Target, an HNH endonuclease family protein from Gammaproteobacteria: MNTRHELLMKQSTSAIDTAGNQCAVYRGRWLDPYTGKTFYEARQVDIDHLVPLRWAWDRGADQWSKAKRVQFANDEVNLFAVQASVNRQKGASGALEWLPPSKSFHCQYVARFTRVVKSYGLVLSDYEQQKFRELEEQKCRG

Starting antibody Fv: VH: QVQLQESGPGLVKPSQTLSLTCSFSGFSLTAIGSQVGWIRQPSGKGLEWLAYIDWLDDKYYNPSLKSRLTISKDTSKNQVSLKITSVTAADTAVYFCARAKLGRFDYWGQGTLVTVSS VL: DIQMTQSTSSLSASVGDRVTITCRASQRISLFLAWYQQKPGKAVKLLIYYTKFLQSGVPSRFSGSGSGTDYTLTISSLQQEDFATYFCQQQYKLPATFGQGTKLEIK

A model of the two together, with the target as the first chain:
Amino acid sequence: MNTRHELLMKQSTSAIDTAGNQCAVYRGRWLDPYTGKTFYEARQVDIDHLVPLRWAWDRGADQWSKAKRVQFANDEVNLFAVQASVNRQKGASGALEWLPPSKSFHCQYVARFTRVVKSYGLVLSDYEQQKFRELEEQKCRG
Amino acid sequence: QVQLQESGPGLVKPSQTLSLTCSFSGFSLTAIGSQVGWIRQPSGKGLEWLAYIDWLDDKYYNPSLKSRLTISKDTSKNQVSLKITSVTAADTAVYFCARAKLGRFDYWGQGTLVTVSS
Amino acid sequence: DIQMTQSTSSLSASVGDRVTITCRASQRISLFLAWYQQKPGKAVKLLIYYTKFLQSGVPSRFSGSGSGTDYTLTISSLQQEDFATYFCQQQYKLPATFGQGTKLEIK
């Protein structure tokens, strides 16, 4: 149900500018936690799924009801407005394959990734479970 | 371009220690999710995983050989080493190093033959 | 340990054929399954991971499927360069374990 425009409107920290018919967000203010940078033009940012939809699909989401899939796709705990080029680098990677450029965000990124995975019952291998625990400890140590 | 190259002695006498080195380029073991592992293949036989070491310096060994294996890394030289103690003819194989990623081996070296013989 | 079984040790096929190679795990591995290609004198190549995800640079004629304990690799139109030995490997838990291989030969 959430569209790119709705999420950009909700997440801007300033008044927004829209296209002439008011159907598309054009300007606003978005602090991107992945980079620590602030963006003012909507074309510079994407709405990213922290746990990517494809990553989840391969780990159990393909068996979910339509309602649960819609919930996951629109769950704001799993959504960030982030620099478009960084989002493209991430792709469908999980937190053991890619971390955002801002090191100060690593602890929160890993912890939230893990929480979403657990709350939605997504499947991890035994090895992945161990490495997520270790990575969270490493990044959140201090 | 990820590349890995094995080096080893070629010939080792029974009861001695086999030492192998993997030199790699195109990635660093300090990068998240990076792992380097060792797999061997006796002639005409299947693949056997031996060990890997990861970016956190955690070491994992095949339980069937664990008492004989030691893996280590030198991240400044982009090298990983494997030692196998008390070798026998059963340790004759082609030895591969490979980059591991979440339980899969996405890039392999070409392998080095090690023969254990008197 | 999770044992991986490839019941067919060799297959004969012609260029253009559709080929299916099977792999069975001794327990459920929850789609954590990879496929490798090995040619004599060459580095082993990863083809597929997580059952169906193609490694970068692998041709789309390769595909994977399966669930639970039963997994398959399919080559939709066999090419000359595809004659090789194929191994499955479970990605679920240590020790990493491989199937014994299926050799694909020219008919």
């Amino acid at each position: 149900m959430n569209t790119r425009h709705e999420l950009l409107m909700k997440q801007s920290t300033s008044a927004i500018d829209t296209a002439g018919n008011q159907c598309a967000v054009y300007r606003g203010r978005w602090l991107d936690p992945y980079t620590g940078k602030t963006f003012y033009e909507a074309r510079q940012v994407d709405i990213d799924h922290l746990v990517p939809l494809r990553w989840a699909w391969d780990r159990g989401a393909d068996q979910w009801s339509k309602a649960k899939r819609v919930q996951f796709a629109n769950d704001e705990v799993n959504l960030f407005a982030v620099q478009a080029s960084v989002n493209r680098q991430k792709g469908a990677s999980g937190a053991l394959e890619w971390l955002p450029p801002s090191k100060s965000f690593h602890c929160q990124y890993v912890a939230r990734f893990t929480r979403v995975v657990k709350s939605y019952g997504l499947v991890l291998s035994d090895y992945e479970q161990q490495k997520f625990r270790e990575l969270e400890e490493q990044k959140c140590r201090g | 371009q990820v590349q890995l190259q094995e080096s080893g002695p070629g010939l080792v006498k029974p009861s001695q220690t086999l030492s192998l080195t993997c030199s790699f380029s195109g990635f660093s073991l300090t990068a998240i999710g990076s792992q380097v592992g060792w797999i061997r293949q006796p002639s005409g036989k299947g693949l056997e995983w031996l060990a890997y070491i990861d970016w956190l310096d955690d070491k994992y060994y095949n339980p069937s050989l664990k008492s004989r294996l030691t893996i280590s890394k030198d991240t400044s030289k982009n090298q990983v080493s494997l030692k196998i103690t008390s070798v026998t003819a059963a340790d004759t194989a082609v030895y591969f190093c490979a980059r591991a990623k979440l339980g899969r081996f996405d890039y392999w070296g070409q392998g080095t033959l090690v023969t254990v013989s008197s | 340990d999770i044992q991986m079984t490839q019941s067919t040790s060799s297959l004969s096929a012609s260029v253009g054929d559709r080929v299916t190679i099977t792999c069975r795990a001794s327990q459920r591995i929850s789609l954590f399954l990879a496929w490798y290609q090995q040619k004599p004198g060459k580095a082993v190549k990863l083809l597929i991971y997580y059952t169906k995800f193609l490694q970068s640079g692998v041709p789309s004629r390769f595909s994977g499927s399966g669930s639970g304990t039963d997994y398959t690799l399919t080559i939709s139109s066999l090419q000359q360069e595809d004659f090789a030995t194929y191994f499955c490997q479970q990605q679920y838990k240590l020790p990493a374990t491989f199937g014994q291989g299926t050799k694909l030969e020219i008919k």

All structures and binding changes described here were predicted by a computational model, not observed in experiments.

The first mutant was H:Leu102→Trp/H:Arg104→Asn, in CDR-H3 (H: and L: mark the antibody's heavy and light chains, target residues have no prefix, and each chain is numbered sequentially). H:Leu102 had rested against Leu96 and Glu97 in a target loop, while H:Arg104 had only grazed Glu97. Predicted binding was reduced, and the starting design remained the parent sequence. The mutant could not be placed reliably on the target. Tryptophan may have been too bulky for the leucine's space, or the charge near Glu97 may have been missed, but the two effects could not be separated.

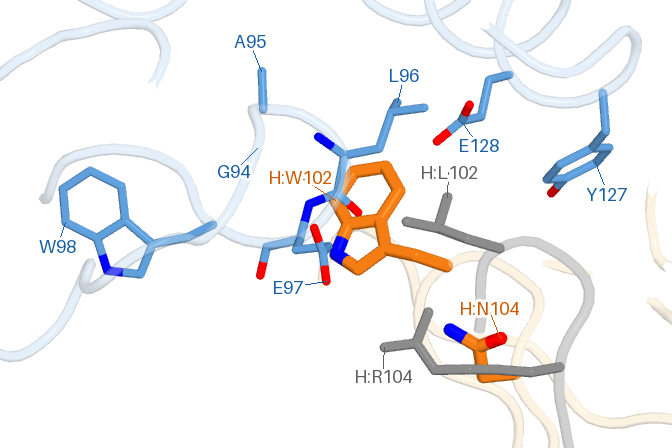
H:Leu102→Trp/H:Arg104→Asn overlaid on the parent's pose near Leu96, Glu97, Tyr127 and Glu128, with old side chains gray, new ones orange and target residues blue. The close-ups each come from a single predicted structure, whose polar contacts are dashed; the text counts only contacts that most of the models share.

L:Phe32→Asp replaced a CDR-L1 ring that had lain across Val123, Leu124 and Ser125. Computed binding went down, and the mutation was dropped. No dependable structure emerged, but a short, charged side chain would probably cover this partly hydrophobic loop poorly and would be costly to bury there.

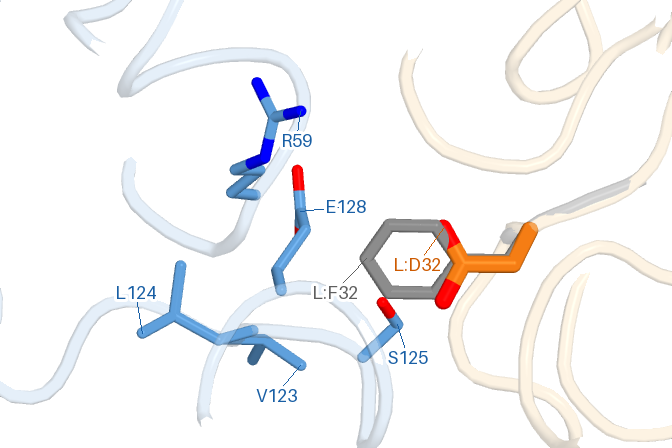
L:Phe32→Asp overlaid on the parent's pose beside Val123, Leu124 and Ser125.

In CDR-H2, H:Leu56→Phe enlarged a residue that had been in light contact with Lys131, Glu134 and Gln138, along one face of a target helix. The change was computed to be unfavorable, so leucine stayed. The mutant's position on the target was uncertain. One possibility was that the larger, rigid ring did not fit beside the helix, where the neighboring H:Asp54 and H:Asp58 formed salt bridges with Lys131.

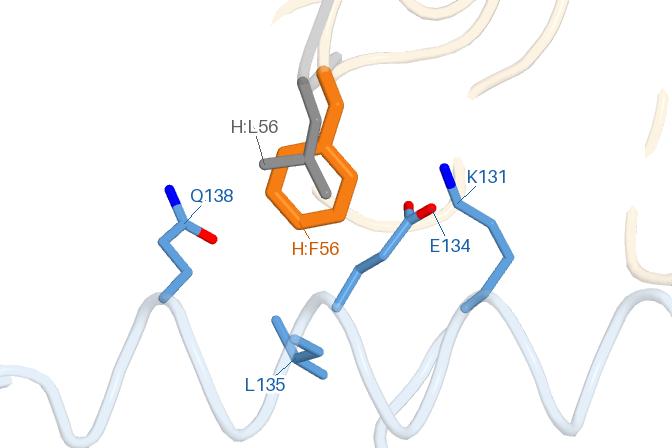
H:Leu56→Phe with Lys131, Glu134, Leu135 and Gln138.

L:Leu31→Asn put an amide in place of a CDR-L1 leucine that had just reached the target's Asp58. Predicted binding was greatly improved, and this mutant became the parent sequence. The asparagine itself made only slight contact with Asp62. Elsewhere, H:Asp54 gained a hydrogen bond to Tyr127, and L:Tyr92 lost its packing against Asp126. A small polar residue plausibly suited this acidic edge better than a hydrophobic one, although the local contacts did not explain so large a gain.

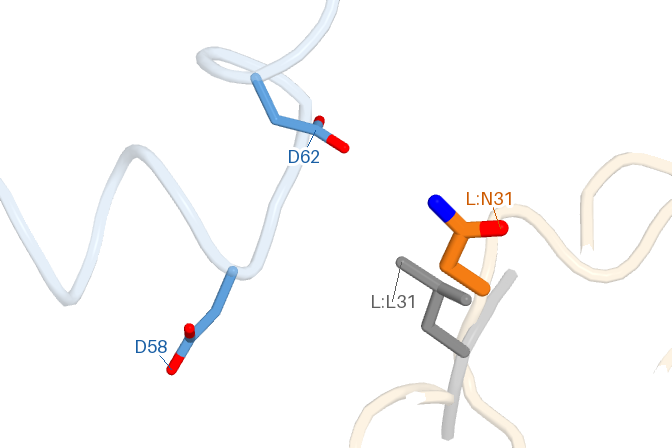
L:Leu31→Asn near the target's Asp58 and Asp62.

H:Gly33→Asp added a side chain in CDR-H1, where the glycine had brushed Leu96. This was predicted to diminish binding sharply, and glycine was retained. The model gave no trustworthy arrangement of the complex. Glycine probably let the backbone approach the target loop closely, whereas aspartate would need more room and would bring a negative charge near Glu97.

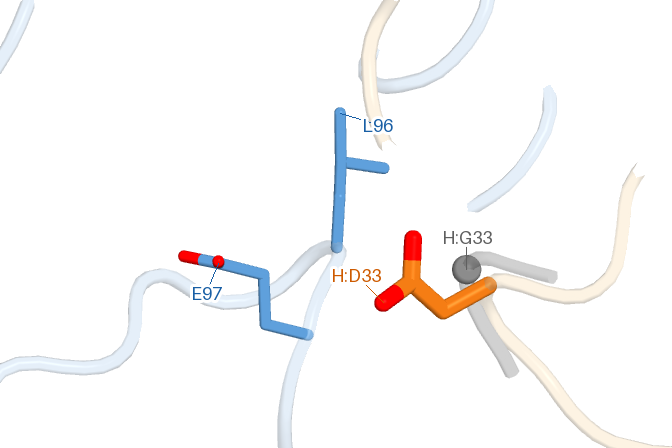
H:Gly33→Asp next to Leu96 and Glu97.

H:Lys101→Tyr changed a CDR-H3 residue whose only contact had been a marginal one with Glu97. Computed binding went down steeply, and the parent sequence was kept. With no reliable structure for the mutant, that slight contact was not enough to explain the loss. The lysine may have offered longer-range attraction to the glutamate, or a tyrosine ring may have disturbed the shape of CDR-H3.

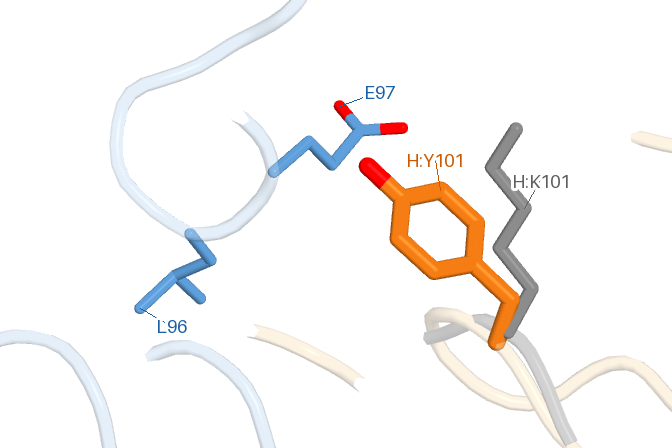
H:Lys101→Tyr overlaid on the parent's pose by Leu96 and Glu97.

The double mutant L:Asn31→Lys/L:Lys52→Leu moved a positive charge from CDR-L2 to CDR-L1. L:Lys52 had formed a salt bridge with Asp62, which L:Asn31 had touched only lightly. Together the mutations reduced predicted binding, and neither was carried forward. L:Lys31 took over the salt bridge to Asp62, while L:Leu52 made no lasting contact with the target. The relocated bridge apparently did not make up for losing the original lysine, the asparagine, or both.

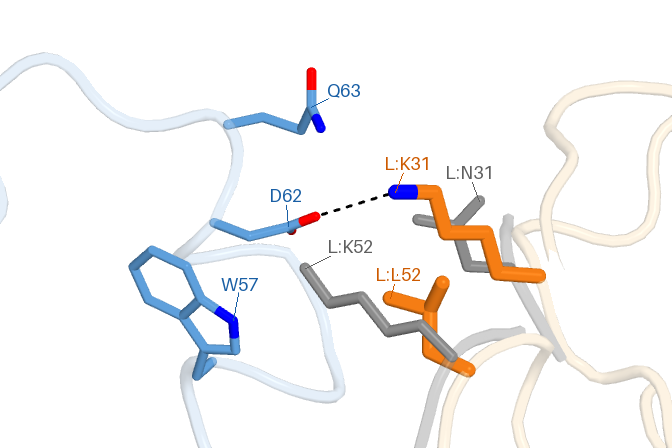
L:Asn31→Lys/L:Lys52→Leu with the target's Trp57, Asp62 and Gln63.

L:Phe32→Tyr added a hydroxyl to the ring that had covered Val123, Leu124 and Ser125. Predicted binding was essentially unchanged, so phenylalanine stayed. The tyrosine lay against Leu124, Ser125 and Glu128, and formed hydrogen bonds to Glu128 and the backbones of Val123 and Ser125. These bonds may only have repaid the cost of taking the polar groups out of water. Taken with the aspartate mutant, this suggested that the ring was the useful feature here.

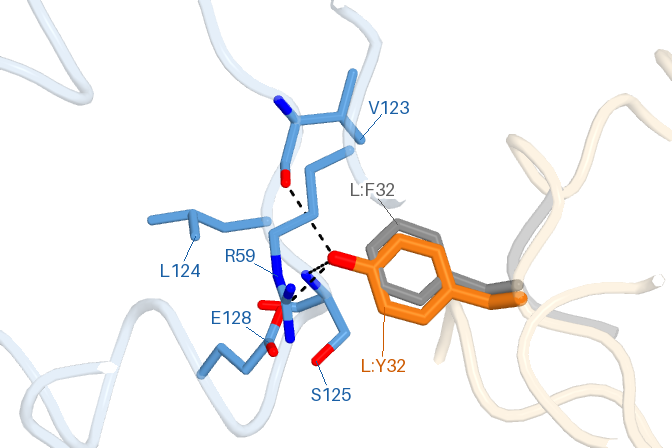
L:Phe32→Tyr among Val123, Leu124, Ser125 and Glu128.

In CDR-L3, L:Leu94→Gly removed the side chain of a residue that had hydrogen-bonded to Asp126 through its backbone. The mutation was computed to be favorable and joined the parent sequence. Glycine kept the same backbone bond, so the contacts did not account for the gain. Its greater conformational freedom may have let the loop hold that bond with less strain.

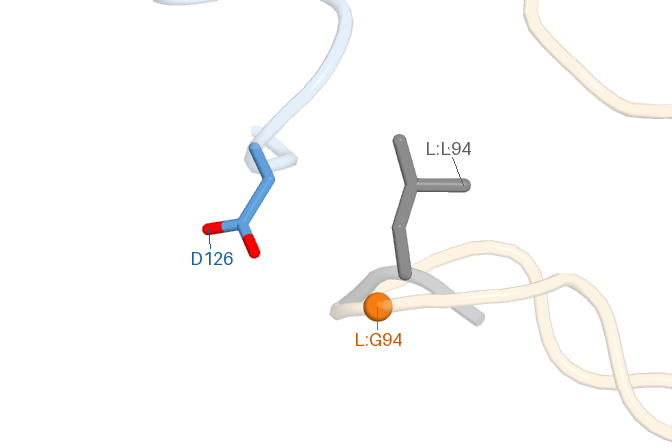
L:Leu94→Gly beside Asp126.

H:Gln35→Glu/L:Tyr92→Gly altered both chains. H:Gln35 had leaned against Tyr127 and hydrogen-bonded to it. L:Tyr92 had contacted Val123 and Ser125 and shared a backbone-to-backbone hydrogen bond with Asp126. Predicted binding was greatly reduced, and the pair was discarded. The model did not settle on a binding geometry. Burying a charge beside Tyr127 could have been costly, as could removing the ring and loosening the backbone opposite Asp126, but neither mutation was tested alone.

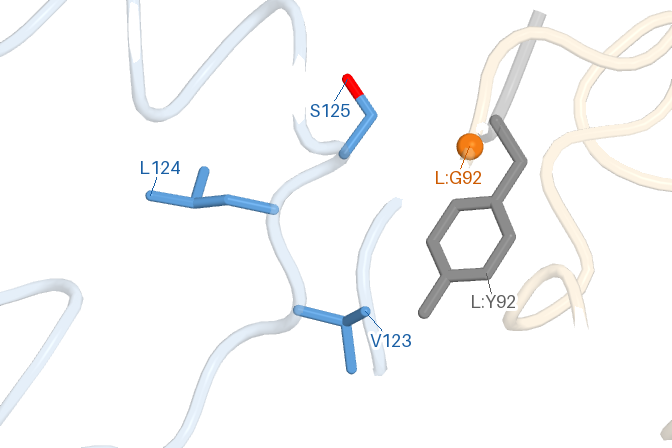
L:Tyr92→Gly with Val123, Leu124 and Ser125.

H:Ile32→Glu/L:Phe53→Lys exchanged two hydrophobic residues for charged ones. H:Ile32 had nestled among Leu96, Leu99 and Leu135, and L:Phe53 had rested on the target's Arg54 and Asp58. Computed binding stayed about level, and the parent sequence stood. H:Glu32 kept contact with Leu99 and formed a salt bridge with Lys139, while L:Lys53 formed one with Asp58. The new ion pairs may have roughly offset the lost packing, or one mutation may have masked the other.

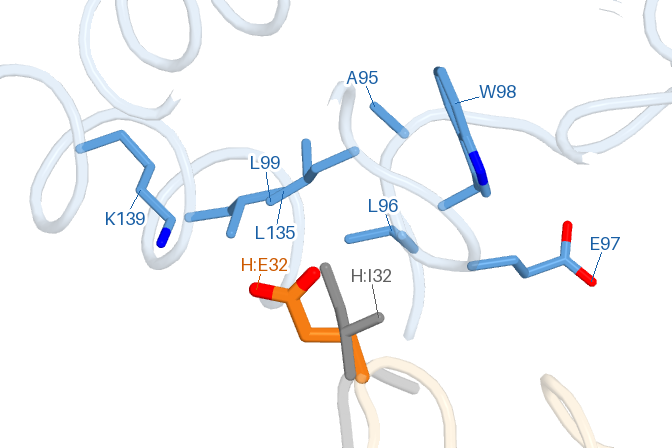
H:Ile32→Glu with Leu96, Leu99, Leu135 and Lys139.

L:Tyr50→Arg replaced a CDR-L2 tyrosine that had sat against the target's Asp58 and hydrogen-bonded to Arg59. The mutation was computed to be about neutral and was not kept. The arginine hydrogen-bonded to the backbone of Asp58 and lay along Arg59, bringing two positive charges close together. Any benefit from the new contacts may have been canceled by that repulsion.

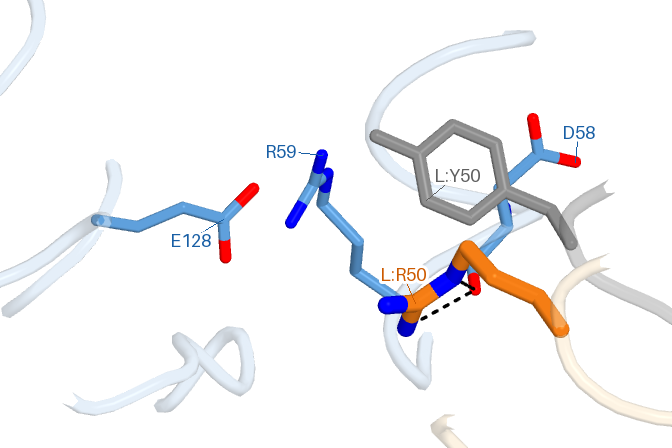
L:Tyr50→Arg near the target's Asp58, Arg59 and Glu128.

L:Phe53→Arg/L:Gln91→Tyr changed the ring that had rested on the target's Arg54 and Asp58, along with a CDR-L3 glutamine that had skimmed Ser125. The pair was predicted to boost binding, and both mutations entered the parent sequence. L:Arg53 formed a salt bridge with Asp58, lay against Arg54 despite their like charges, and hydrogen-bonded to the Arg54 backbone. L:Tyr91 still made only slight contact with Ser125. A flat guanidinium group can stack much as a ring does while also pairing with an acid, which offered a plausible explanation, but no mutant established how much either change contributed.

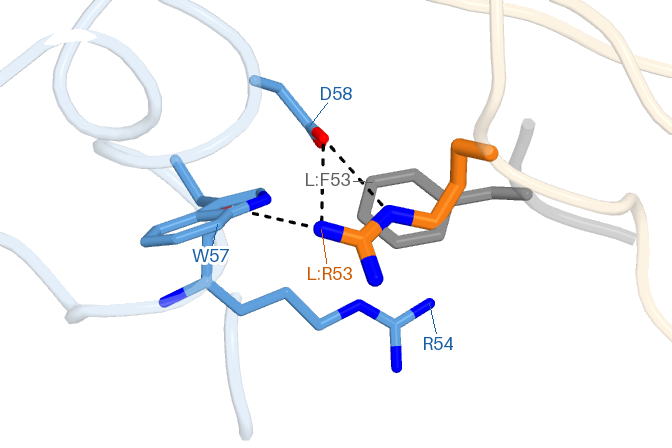
L:Phe53→Arg with the target's Arg54, Trp57 and Asp58.

H:Ile32→Tyr placed a larger side chain where isoleucine had contacted Leu96, Glu97, Leu99 and Leu135. There was little change in predicted binding, and isoleucine was retained. The tyrosine touched those four residues plus Ala95 and Trp98, and hydrogen-bonded to the Ala95 backbone. However, the backbone bond between H:Gly33 and Leu96 was lost, as were the hydrogen bond from H:Tyr60 to Lys131 and the packing of L:Lys93 against Asp126. The ring seemed to gain its local contacts at the expense of the fit elsewhere.

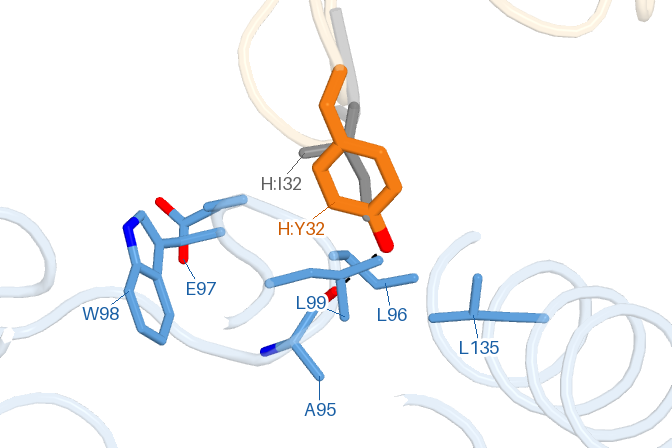
H:Ile32→Tyr beside Leu135 and the stretch from Ala95 to Leu99.

L:Tyr92→Trp enlarged an aromatic residue that, in this parent sequence, had lain against Ser125 and bonded backbone to backbone with Asp126. Predicted binding was about unchanged, so tyrosine stayed. Tryptophan preserved the backbone bond and spread over Val123, Leu124 and Ser125. Since the wider coverage brought no clear benefit, tyrosine probably already supplied the useful packing at this position.

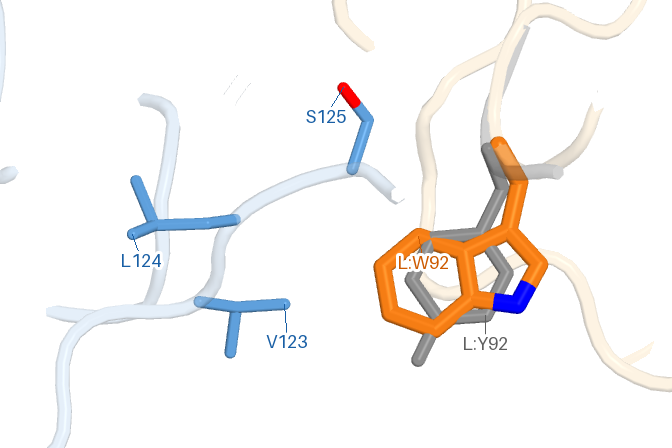
L:Tyr92→Trp alongside Val123, Leu124 and Ser125.

H:Ile32→Gln/L:Ala96→Leu changed the isoleucine that had touched the target's Leu96, Glu97, Leu99 and Leu135, together with a CDR-L3 alanine that had made no consistent target contact. Computed binding held roughly steady, and neither mutation was adopted. H:Gln32 stayed against Leu96, Glu97 and Leu99 and hydrogen-bonded to the backbones of Ala95 and Leu96, while L:Leu96 found no stable partner. L:Arg53 gained packing against Asp58 but lost its bond to the Arg54 backbone, and H:Tyr60 lost its bond to Lys131. The gains and losses appeared to balance.

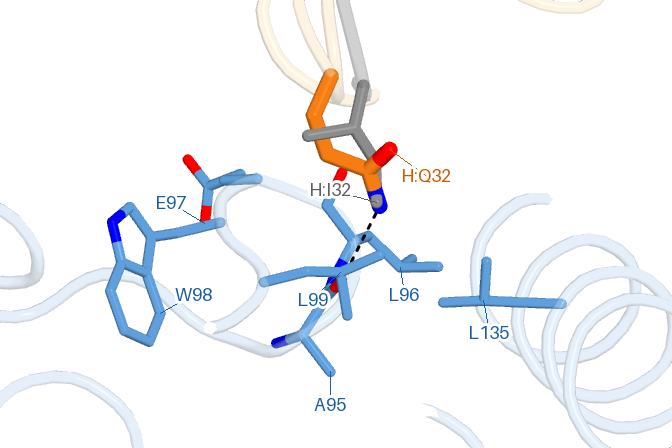
H:Ile32→Gln with the target's Ala95, Leu96, Glu97, Leu99 and Leu135.

The best design overall carried L:Leu31→Asn/L:Phe53→Arg/L:Gln91→Tyr/L:Leu94→Gly. Its predicted binding was greatly improved over the start, and its interface was modeled with confidence.

Final sequence: VH: QVQLQESGPGLVKPSQTLSLTCSFSGFSLTAIGSQVGWIRQPSGKGLEWLAYIDWLDDKYYNPSLKSRLTISKDTSKNQVSLKITSVTAADTAVYFCARAKLGRFDYWGQGTLVTVSS VL: DIQMTQSTSSLSASVGDRVTITCRASQRISNFLAWYQQKPGKAVKLLIYYTKRLQSGVPSRFSGSGSGTDYTLTISSLQQEDFATYFCQQYYKGPATFGQGTKLEIK

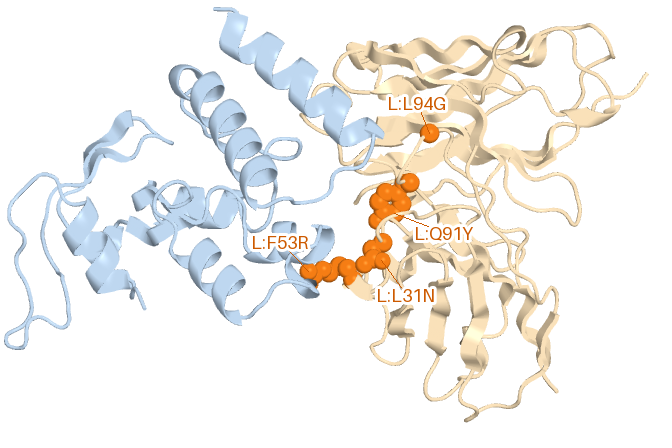
The whole final complex, with the target pale blue, the antibody pale orange and the side chains that differ from the start as orange spheres.

The predictions favored a heavy chain that fitted closely against the target's Leu96 loop and the helix bearing Tyr127 and Lys131. H:Gly33 bonded to the loop backbone, with H:Ile32 and H:Leu102 supplying medium-sized hydrophobic side chains nearby. H:Gln35 and H:Asp54 hydrogen-bonded to Tyr127. Lys131 was held by the acids H:Asp54 and H:Asp58 and the aromatics H:Trp55 and H:Tyr60, although none of those four was varied. H:Ile32 could give way to tyrosine, or to glutamate or glutamine within double mutants, with little net effect.

On the light chain, the predictions favored aromatic rings at L:32 and L:92 over the Val123 to Ser125 loop, and backbone hydrogen bonds to Asp126 from L:92 and a glycine at L:94. Facing the target's Asp58 and Asp62, they favored a small polar asparagine at L:31 and the positive side chains of L:Lys52 and L:Arg53, the latter tested only together with L:Tyr91.

The predictions went against aspartate at H:33 or L:32 and against aromatic replacements for H:Leu56 or H:Lys101. They also disfavored, as pairs, H:Leu102→Trp/H:Arg104→Asn, H:Gln35→Glu/L:Tyr92→Gly and L:Asn31→Lys/L:Lys52→Leu. Extra hydrogen bonds or larger rings at positions that were already well packed generally left predicted binding where it was.